User: The target is a NUDIX hydrolase from Bacteria candidate phyla: MTSPYTVGAFGIVLNEKKQVLLVLRNDIPFRNLPGGQLEDKESPRDAVIREVKEETGLQVKIDRLVGVYAKNDKNDVVFLFTCSVISGELTLNAEAKDFCWSDFDTLPSNLKQTHRVRLQDFFYASNDQLIMRVQDSSLTK

The starting nanobody, numbered sequentially like the target, is: QVQLVESGGGLVQAEGSLRLSCLVSGDYSNLDVLGWYRQAPGKQREFVARILDEDDIKYADSVRGRFTISKDNSKKTLYLQMGSLQPEDTAVYYCRLLSSRVYWGQGTQVTVSS

In silico complex, binder last:
């Protein structure tokens, strides 16, 4: 018998200057994209909208699906979307001690590596390309 | 949909100048971020310059003071004025547009002879 898969959804949240939102986590010394696991009976689209609101205070809309990411070493599948800000203000909370809006040309050195690859996929892929990638978890690589 | 077509590349002697153009066709907003990137043989594509508007421009350190990015929204054209060119500037230069998607042009070759 295999363990069940978990499903995650993460957002490339872009502001009007097309900078991406990165969250500095309280529990590890890395920035990452906002997102998390789907809840029961939740779609990936609804999950990323909910997670972005919970983690950052921003209300966003989904622009498009960028890709689907699996793991070599976990039963985990992640959906990655681009999102636009509708409303709200960045609000510190128990999960996030800082936020930044980053240019794609100067992504911070403390960005979680798996999320750096996902941003690079978005930035360098053609518009017609749906990304399908398998990654190692950040703890192993 | 957006298409980007670069032009203006060519062969130039060191210390020379070139002006690159990039015509943007399709759905383009003044809020989209336009930029130039370049790729030398055997190297990764690297950032050169980007512009949101005349008050929001960024250059790579290697070209600051020598290159000038600009755009003309009425002509839907992005420009790169390149001065004091050196052999190290030899590369294919790519136009890029960043919106909710990223669009790349086909590139134009710039070759700087010593």
């Amino acid at each position: 018998m295999t363990s069940p898969y978990t499903v995650g959804a993460f957002g490339i949240v872009l502001n009007e200057k097309k900078q991406v939102l990165l969250v500095l986590r309280n529990d590890i010394p890395f920035r990452n994209l906002p997102g998390g696991q789907l809840e029961d009976k939740e779609s990936p689209r609804d999950a990323v909208i909910r997670e972005v609101k919970e983690e950052t205070g921003l209300q966003v809309k989904i622009d498009r699906l960028v890709g689907v990411y699996a793991k070599n070493d976990k039963n985990d599948v992640v959906f990655l979307f681009t999102c636009s800000v509708i409303s709200g203000e960045l609000t510190l909370n128990a999960e996030a001690k800082d936020f930044c809006w980053s240019d794609f040309d100067t992504l911070p050195s403390n960005l979680k590596q798996t999320h750096r690859v996902r941003l690079q996929d978005f930035f360098y892929a053609s518009n017609d390309q749906l990304i399908m990638r398998v990654q190692d978890s950040s703890l192993t690589k | 949909q957006v298409q980007l077509v670069e032009s203006g590349g060519g062969l130039v002697q060191a210390e020379g100048s070139l002006r690159l153009s990039c015509l943007v066709s399709g759905d383009y907003s003044n809020l989209d971020v336009l930029g130039w990137y370049r790729q030398a043989p055997g190297k990764q594509r690297e950032f050169v310059a980007r512009i949101l508007d005349e008050d929001d421009i960024k250059y790579a350190d290697s070209v600051r003071g020598r290159f000038t990015i600009s755009k003309d929204n009425s002509k839907k054209t992005l420009y790169l004025q390149m001065g004091s060119l050196q052999p190290e500037d030899t590369a294919v230069y790519y136009c890029r547009l960043l919106s909710s998607r990223v669009y790349w042009g086909q590139g134009t070759q710039v070759t700087v002879s010593s």

All structures and binding outcomes here are computer predictions, not measurements.

Is S to L at position 99 of the binder a favourable change?

Advisor: No, it is predicted to be unfavourable. S99, in CDR3, only grazes the target's L14 and K18, and the leucine variant cannot be placed reliably. The larger side chain may not fit. The starting nanobody remains the parent sequence.

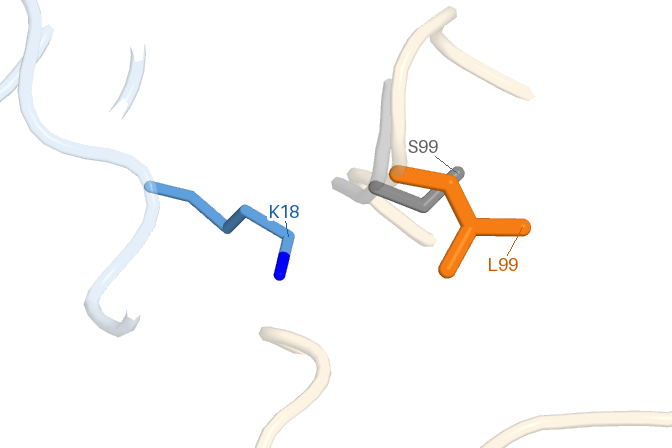
S to L at position 99 beside target K18, with the old side chain gray, the new one orange and the target blue. Throughout, dashed lines are the polar contacts of just the one model drawn; a bond that most other predictions lack is treated as absent in the text.

User: Is binding better after L to Y at position 52 and R to Y at position 101?

Advisor: Better, yes, in the prediction, and both substitutions enter the parent sequence. In CDR2, Y52 rests against target K17 as leucine does. In CDR3, Y101 keeps the contacts with target R64 and N127 without putting a positive charge beside R64, which plausibly relieves repulsion. Binder V33 and D56 gain packing against K17, and S100 a backbone hydrogen bond to R64, while binder Y103 leaves N127. Neither substitution can be credited alone.

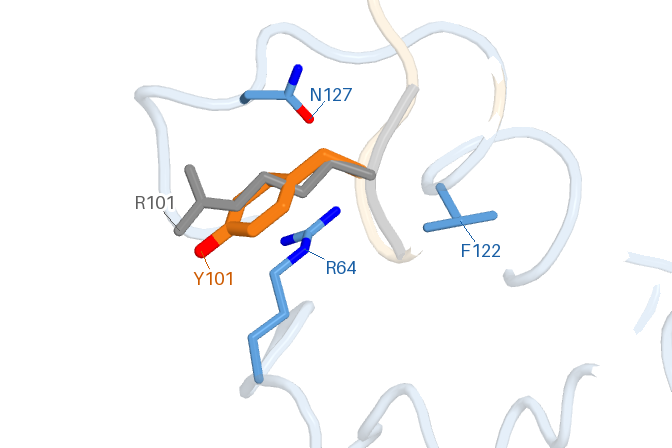
R to Y at position 101, with target R64, F122 and N127.

User: Is binding lower or higher after L to P at position 98?

Advisor: Predicted binding is much lower, so leucine stays. L98, in CDR3, nestles against the target's K18, F104 and F122, whereas proline yields no dependable binding arrangement. It probably removes hydrophobic contact and distorts the backbone.

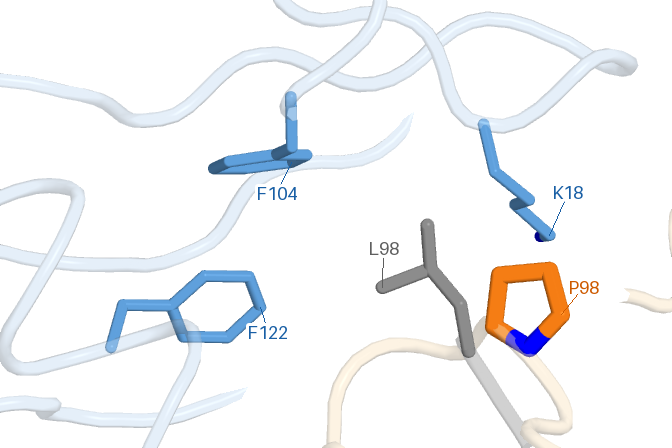
L to P at position 98, with target K18, F104 and F122.

User: Could you say whether L to S at position 31 is favourable?

Advisor: Yes, it is computed to be favourable, and it is carried forward. L31, in CDR1, only brushes the target's E16 and K18, while S31 makes a backbone hydrogen bond to K18. A small polar residue may let the loop settle against this charged patch.

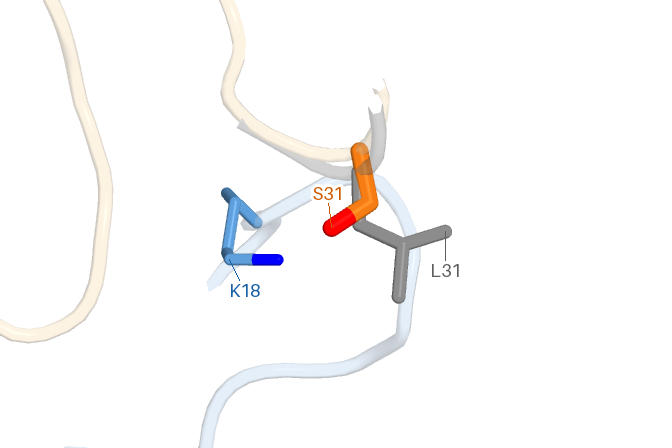
L to S at position 31, with target K18.

User: Does binding improve with K to R at position 58 and Y to V at position 101?

Advisor: No, modelled binding is worse, and the parent sequence stands. K58, in CDR2, forms salt bridges with target D103 and D105 and a hydrogen bond to T106; arginine holds only D103. V101 touches target R64 but misses N127. Binder Y103 regains N127, but S100 and V102 lose their backbone hydrogen bonds and D56 its packing on target K17. Either substitution could be responsible.

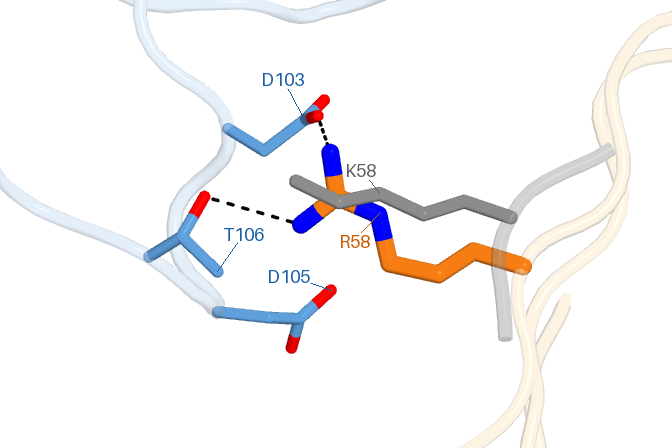
K to R at position 58, with target D103, D105 and T106.

User: Is binding lower or higher with V to F at position 33 and R to H at position 50?

Advisor: Far lower, by prediction, so neither is kept. V33, in CDR1, lies against target K17 and K18, and R50, in CDR2, pairs with target D103. The variant has no trustworthy placement. Phenylalanine may crowd the lysines, and the shorter, mostly neutral histidine is unlikely to preserve the salt bridge.

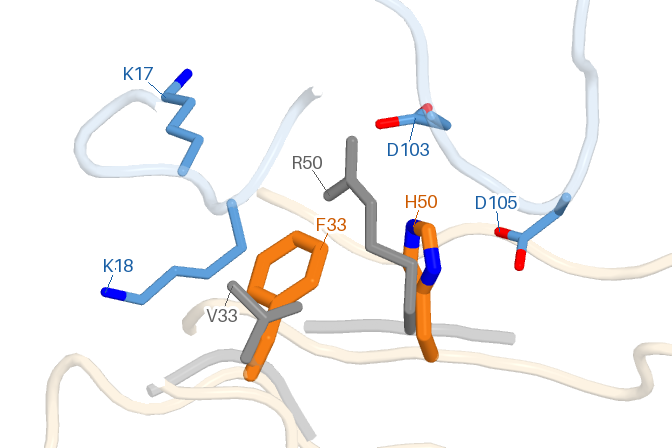
V to F at position 33 and R to H at position 50, with target K17, K18, D103 and D105.

User: Are S to Y at position 31 and R to I at position 50 favourable together?

Advisor: No, they are predicted to be strongly unfavourable and are dropped. The parent sequence has S31 bonded to target K18 and R50 to target D103, while this design's position on the target is uncertain. Isoleucine cannot form a salt bridge, and tyrosine may be too bulky.

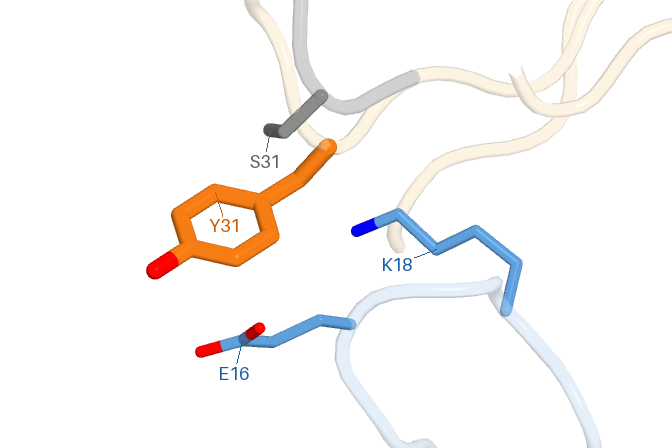
S to Y at position 31, with target E16 and K18.

User: Is binding better after R to Y at position 50 alone?

Advisor: No, it is expected to be far worse, so R50 stays. Tyrosine lacks the charge that pairs with target D103, and no convincing complex emerges. This isolates position 50, and suggests that losing the salt bridge also hurts the histidine and isoleucine designs.

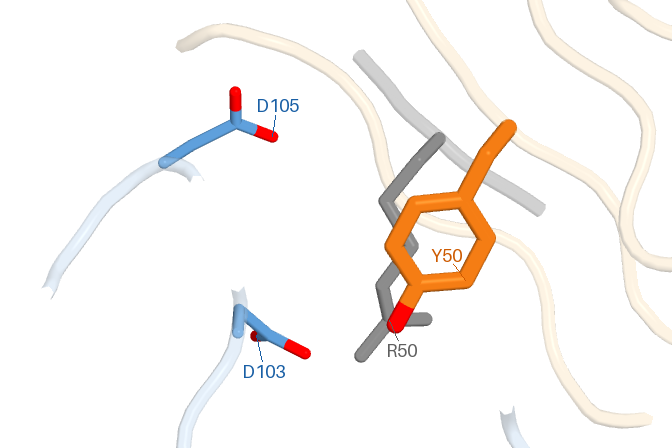
R to Y at position 50, with target D103 and D105.

User: Does binding fall or rise after L to D at position 98 and V to F at position 102?

Advisor: It falls sharply in the prediction, leaving the parent sequence unchanged. D98 still touches target K18 but loses F104 and F122. F102, in CDR3, retains valine's contacts with target F122, F123 and N127. Binder R96 gains a hydrogen bond to the F123 backbone, but S31 loses its bond to target K18 and Y52 its hold on target E16. A carboxylate beside aromatic rings seems the likelier problem, though the effects are not separated.

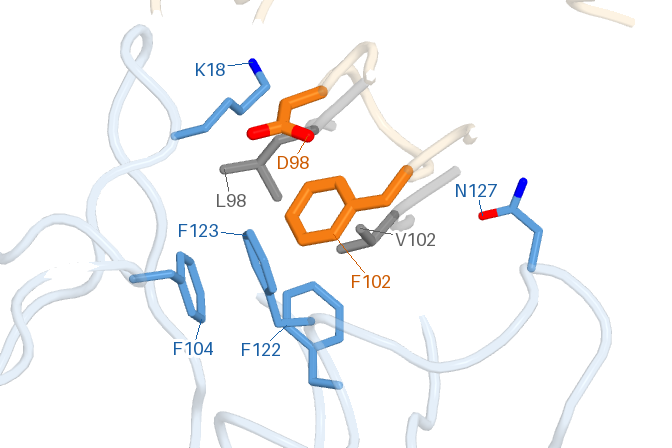
L to D at position 98 and V to F at position 102, with target K18, F104, F122, F123 and N127.

User: Do Y to K at position 52 and D to A at position 56 favour binding?

Advisor: No, computed binding is much poorer, and both are discarded. Y52 lies against target E16 and K17 and hydrogen bonds to E16, which lysine scarcely reaches. Alanine removes the CDR2 salt bridge from D56 to target K17. Binder S31 also loses its bond to K18, and K58 its links to target D105 and T106. Together, the substitutions may leave this loop too positive for the target's lysines.

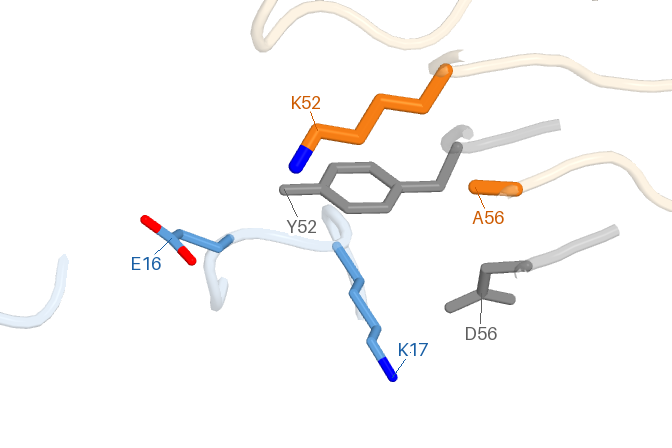
Y to K at position 52 and D to A at position 56, with target E16 and K17.

User: Is binding better after R to F at position 96, or not?

Advisor: Better, as modelled, and F96 joins the parent sequence. Both side chains at this CDR3 position meet target F123, but an aromatic ring probably suits that hydrophobic neighbour better than a charged group. The binder's framework residue Y37 also gains contact with target Y124.

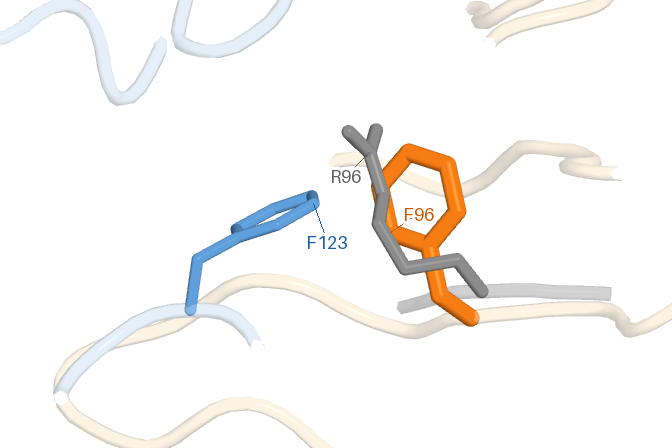
R to F at position 96, with target F123.

User: Is binding lower or higher after E to D at position 54?

Advisor: Neither; predicted binding is essentially the same, so E54 stays. Neither acid at this CDR2 position engages the target consistently. Binder Y37 loses contact with target Y124 at no evident cost.

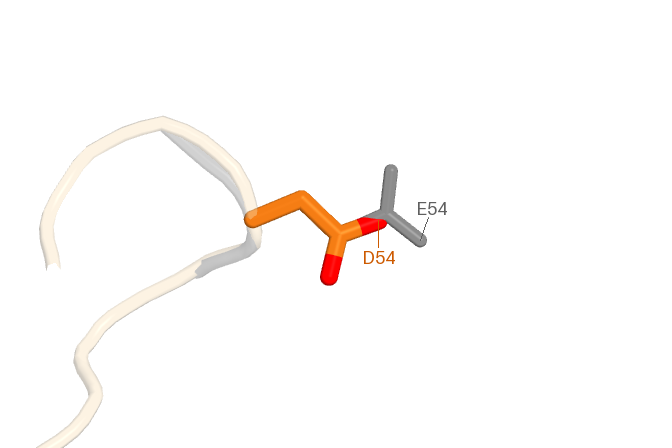
E to D at position 54, with no target residue close enough to draw.

User: Are N to S at position 30 and D to S at position 53 favourable?

Advisor: Yes, the prediction favours the pair, and both are carried forward. These CDR1 and CDR2 positions make no lasting target contact before or after, and binder Y52 loses its hydrogen bond to target E16. The contacts do not explain the gain.

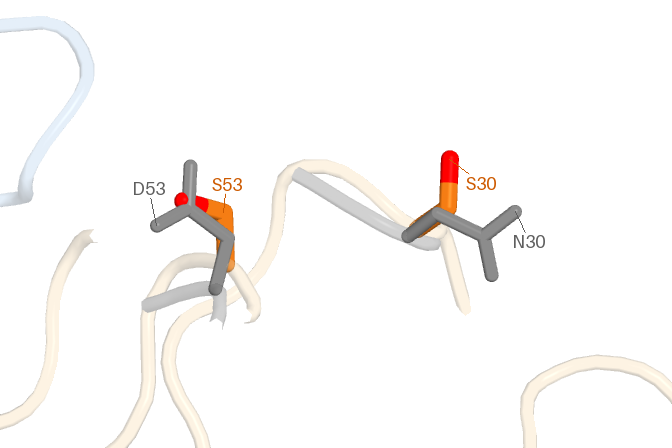
N to S at position 30 and D to S at position 53, with no target residue close enough to draw.

User: Does Y to E at position 52 make binding better?

Advisor: No, it is predicted to be far worse, so Y52 remains. Tyrosine covers target E16 and K17, while the glutamate variant finds no reliable fit. Since leucine also packs here and the lysine design fares badly, this position seems to prefer a large, uncharged side chain.

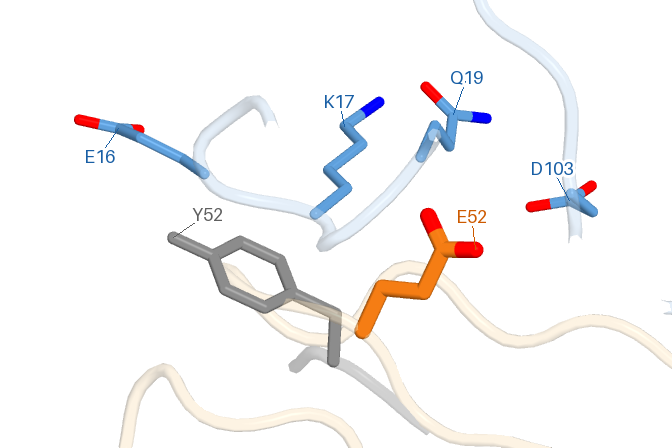
Y to E at position 52, overlaid on the parent sequence's pose, with target E16, K17, Q19 and D103.

User: Is binding lower or higher after S to T at position 100 and V to I at position 102?

Advisor: Much lower, as computed, and neither is adopted. T100 still touches target D63 but loses the backbone hydrogen bond to R64. I102 keeps target F123 but loses F122 and the backbone bond to N127. Binder F96 parts from F123, although framework R45 gains target Y124. The added bulk may shift a closely fitted CDR3.

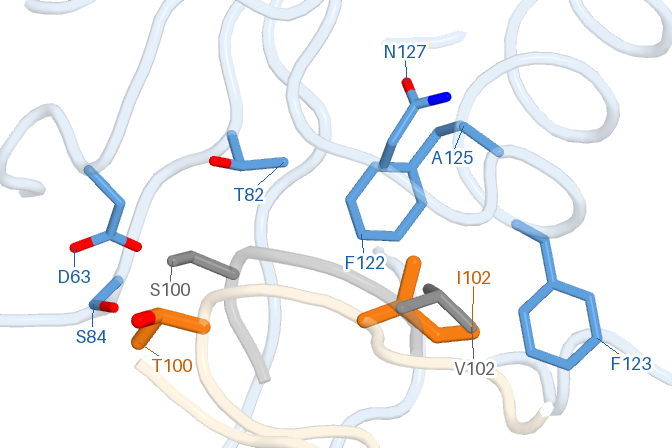
S to T at position 100 and V to I at position 102, with target D63, T82, S84, F122, F123, A125 and N127.

User: Which design is best overall?

Advisor: The one carrying S30, S31, Y52, S53, F96 and Y101, which has a confidently modelled interface and is predicted to bind far better than the start: QVQLVESGGGLVQAEGSLRLSCLVSGDYSSSDVLGWYRQAPGKQREFVARIYSEDDIKYADSVRGRFTISKDNSKKTLYLQMGSLQPEDTAVYYCFLLSSYVYWGQGTQVTVSS

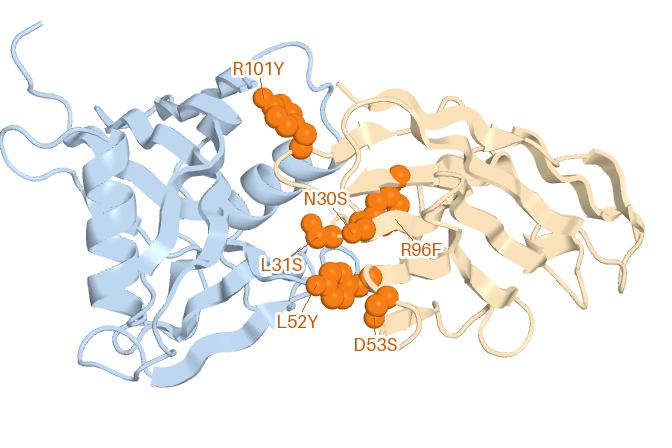
The final complex, with the target pale blue, the binder pale orange and the substituted side chains as orange spheres.

User: What does this target want from a binder?

Advisor: The predictions favour hydrophobic cover for the target's F104, F122, F123 and Y124, supplied by binder F96, L98 and V102 with framework Y37 and W104. They also favour complementary charges: binder R50 and K58 against the target's D103 and D105 patch, and binder D56 against K17. Along target E16 to K18, they prefer small S31, compact V33 and large, neutral Y52. Beside target R64, they prefer small S100 and uncharged Y101.

They argue against replacing binder R50, or placing charge at 52, proline at 98 or leucine at 99. On the less certain evidence of paired substitutions, they also discourage aspartate at 98 and extra bulk at 33, 100 or 102.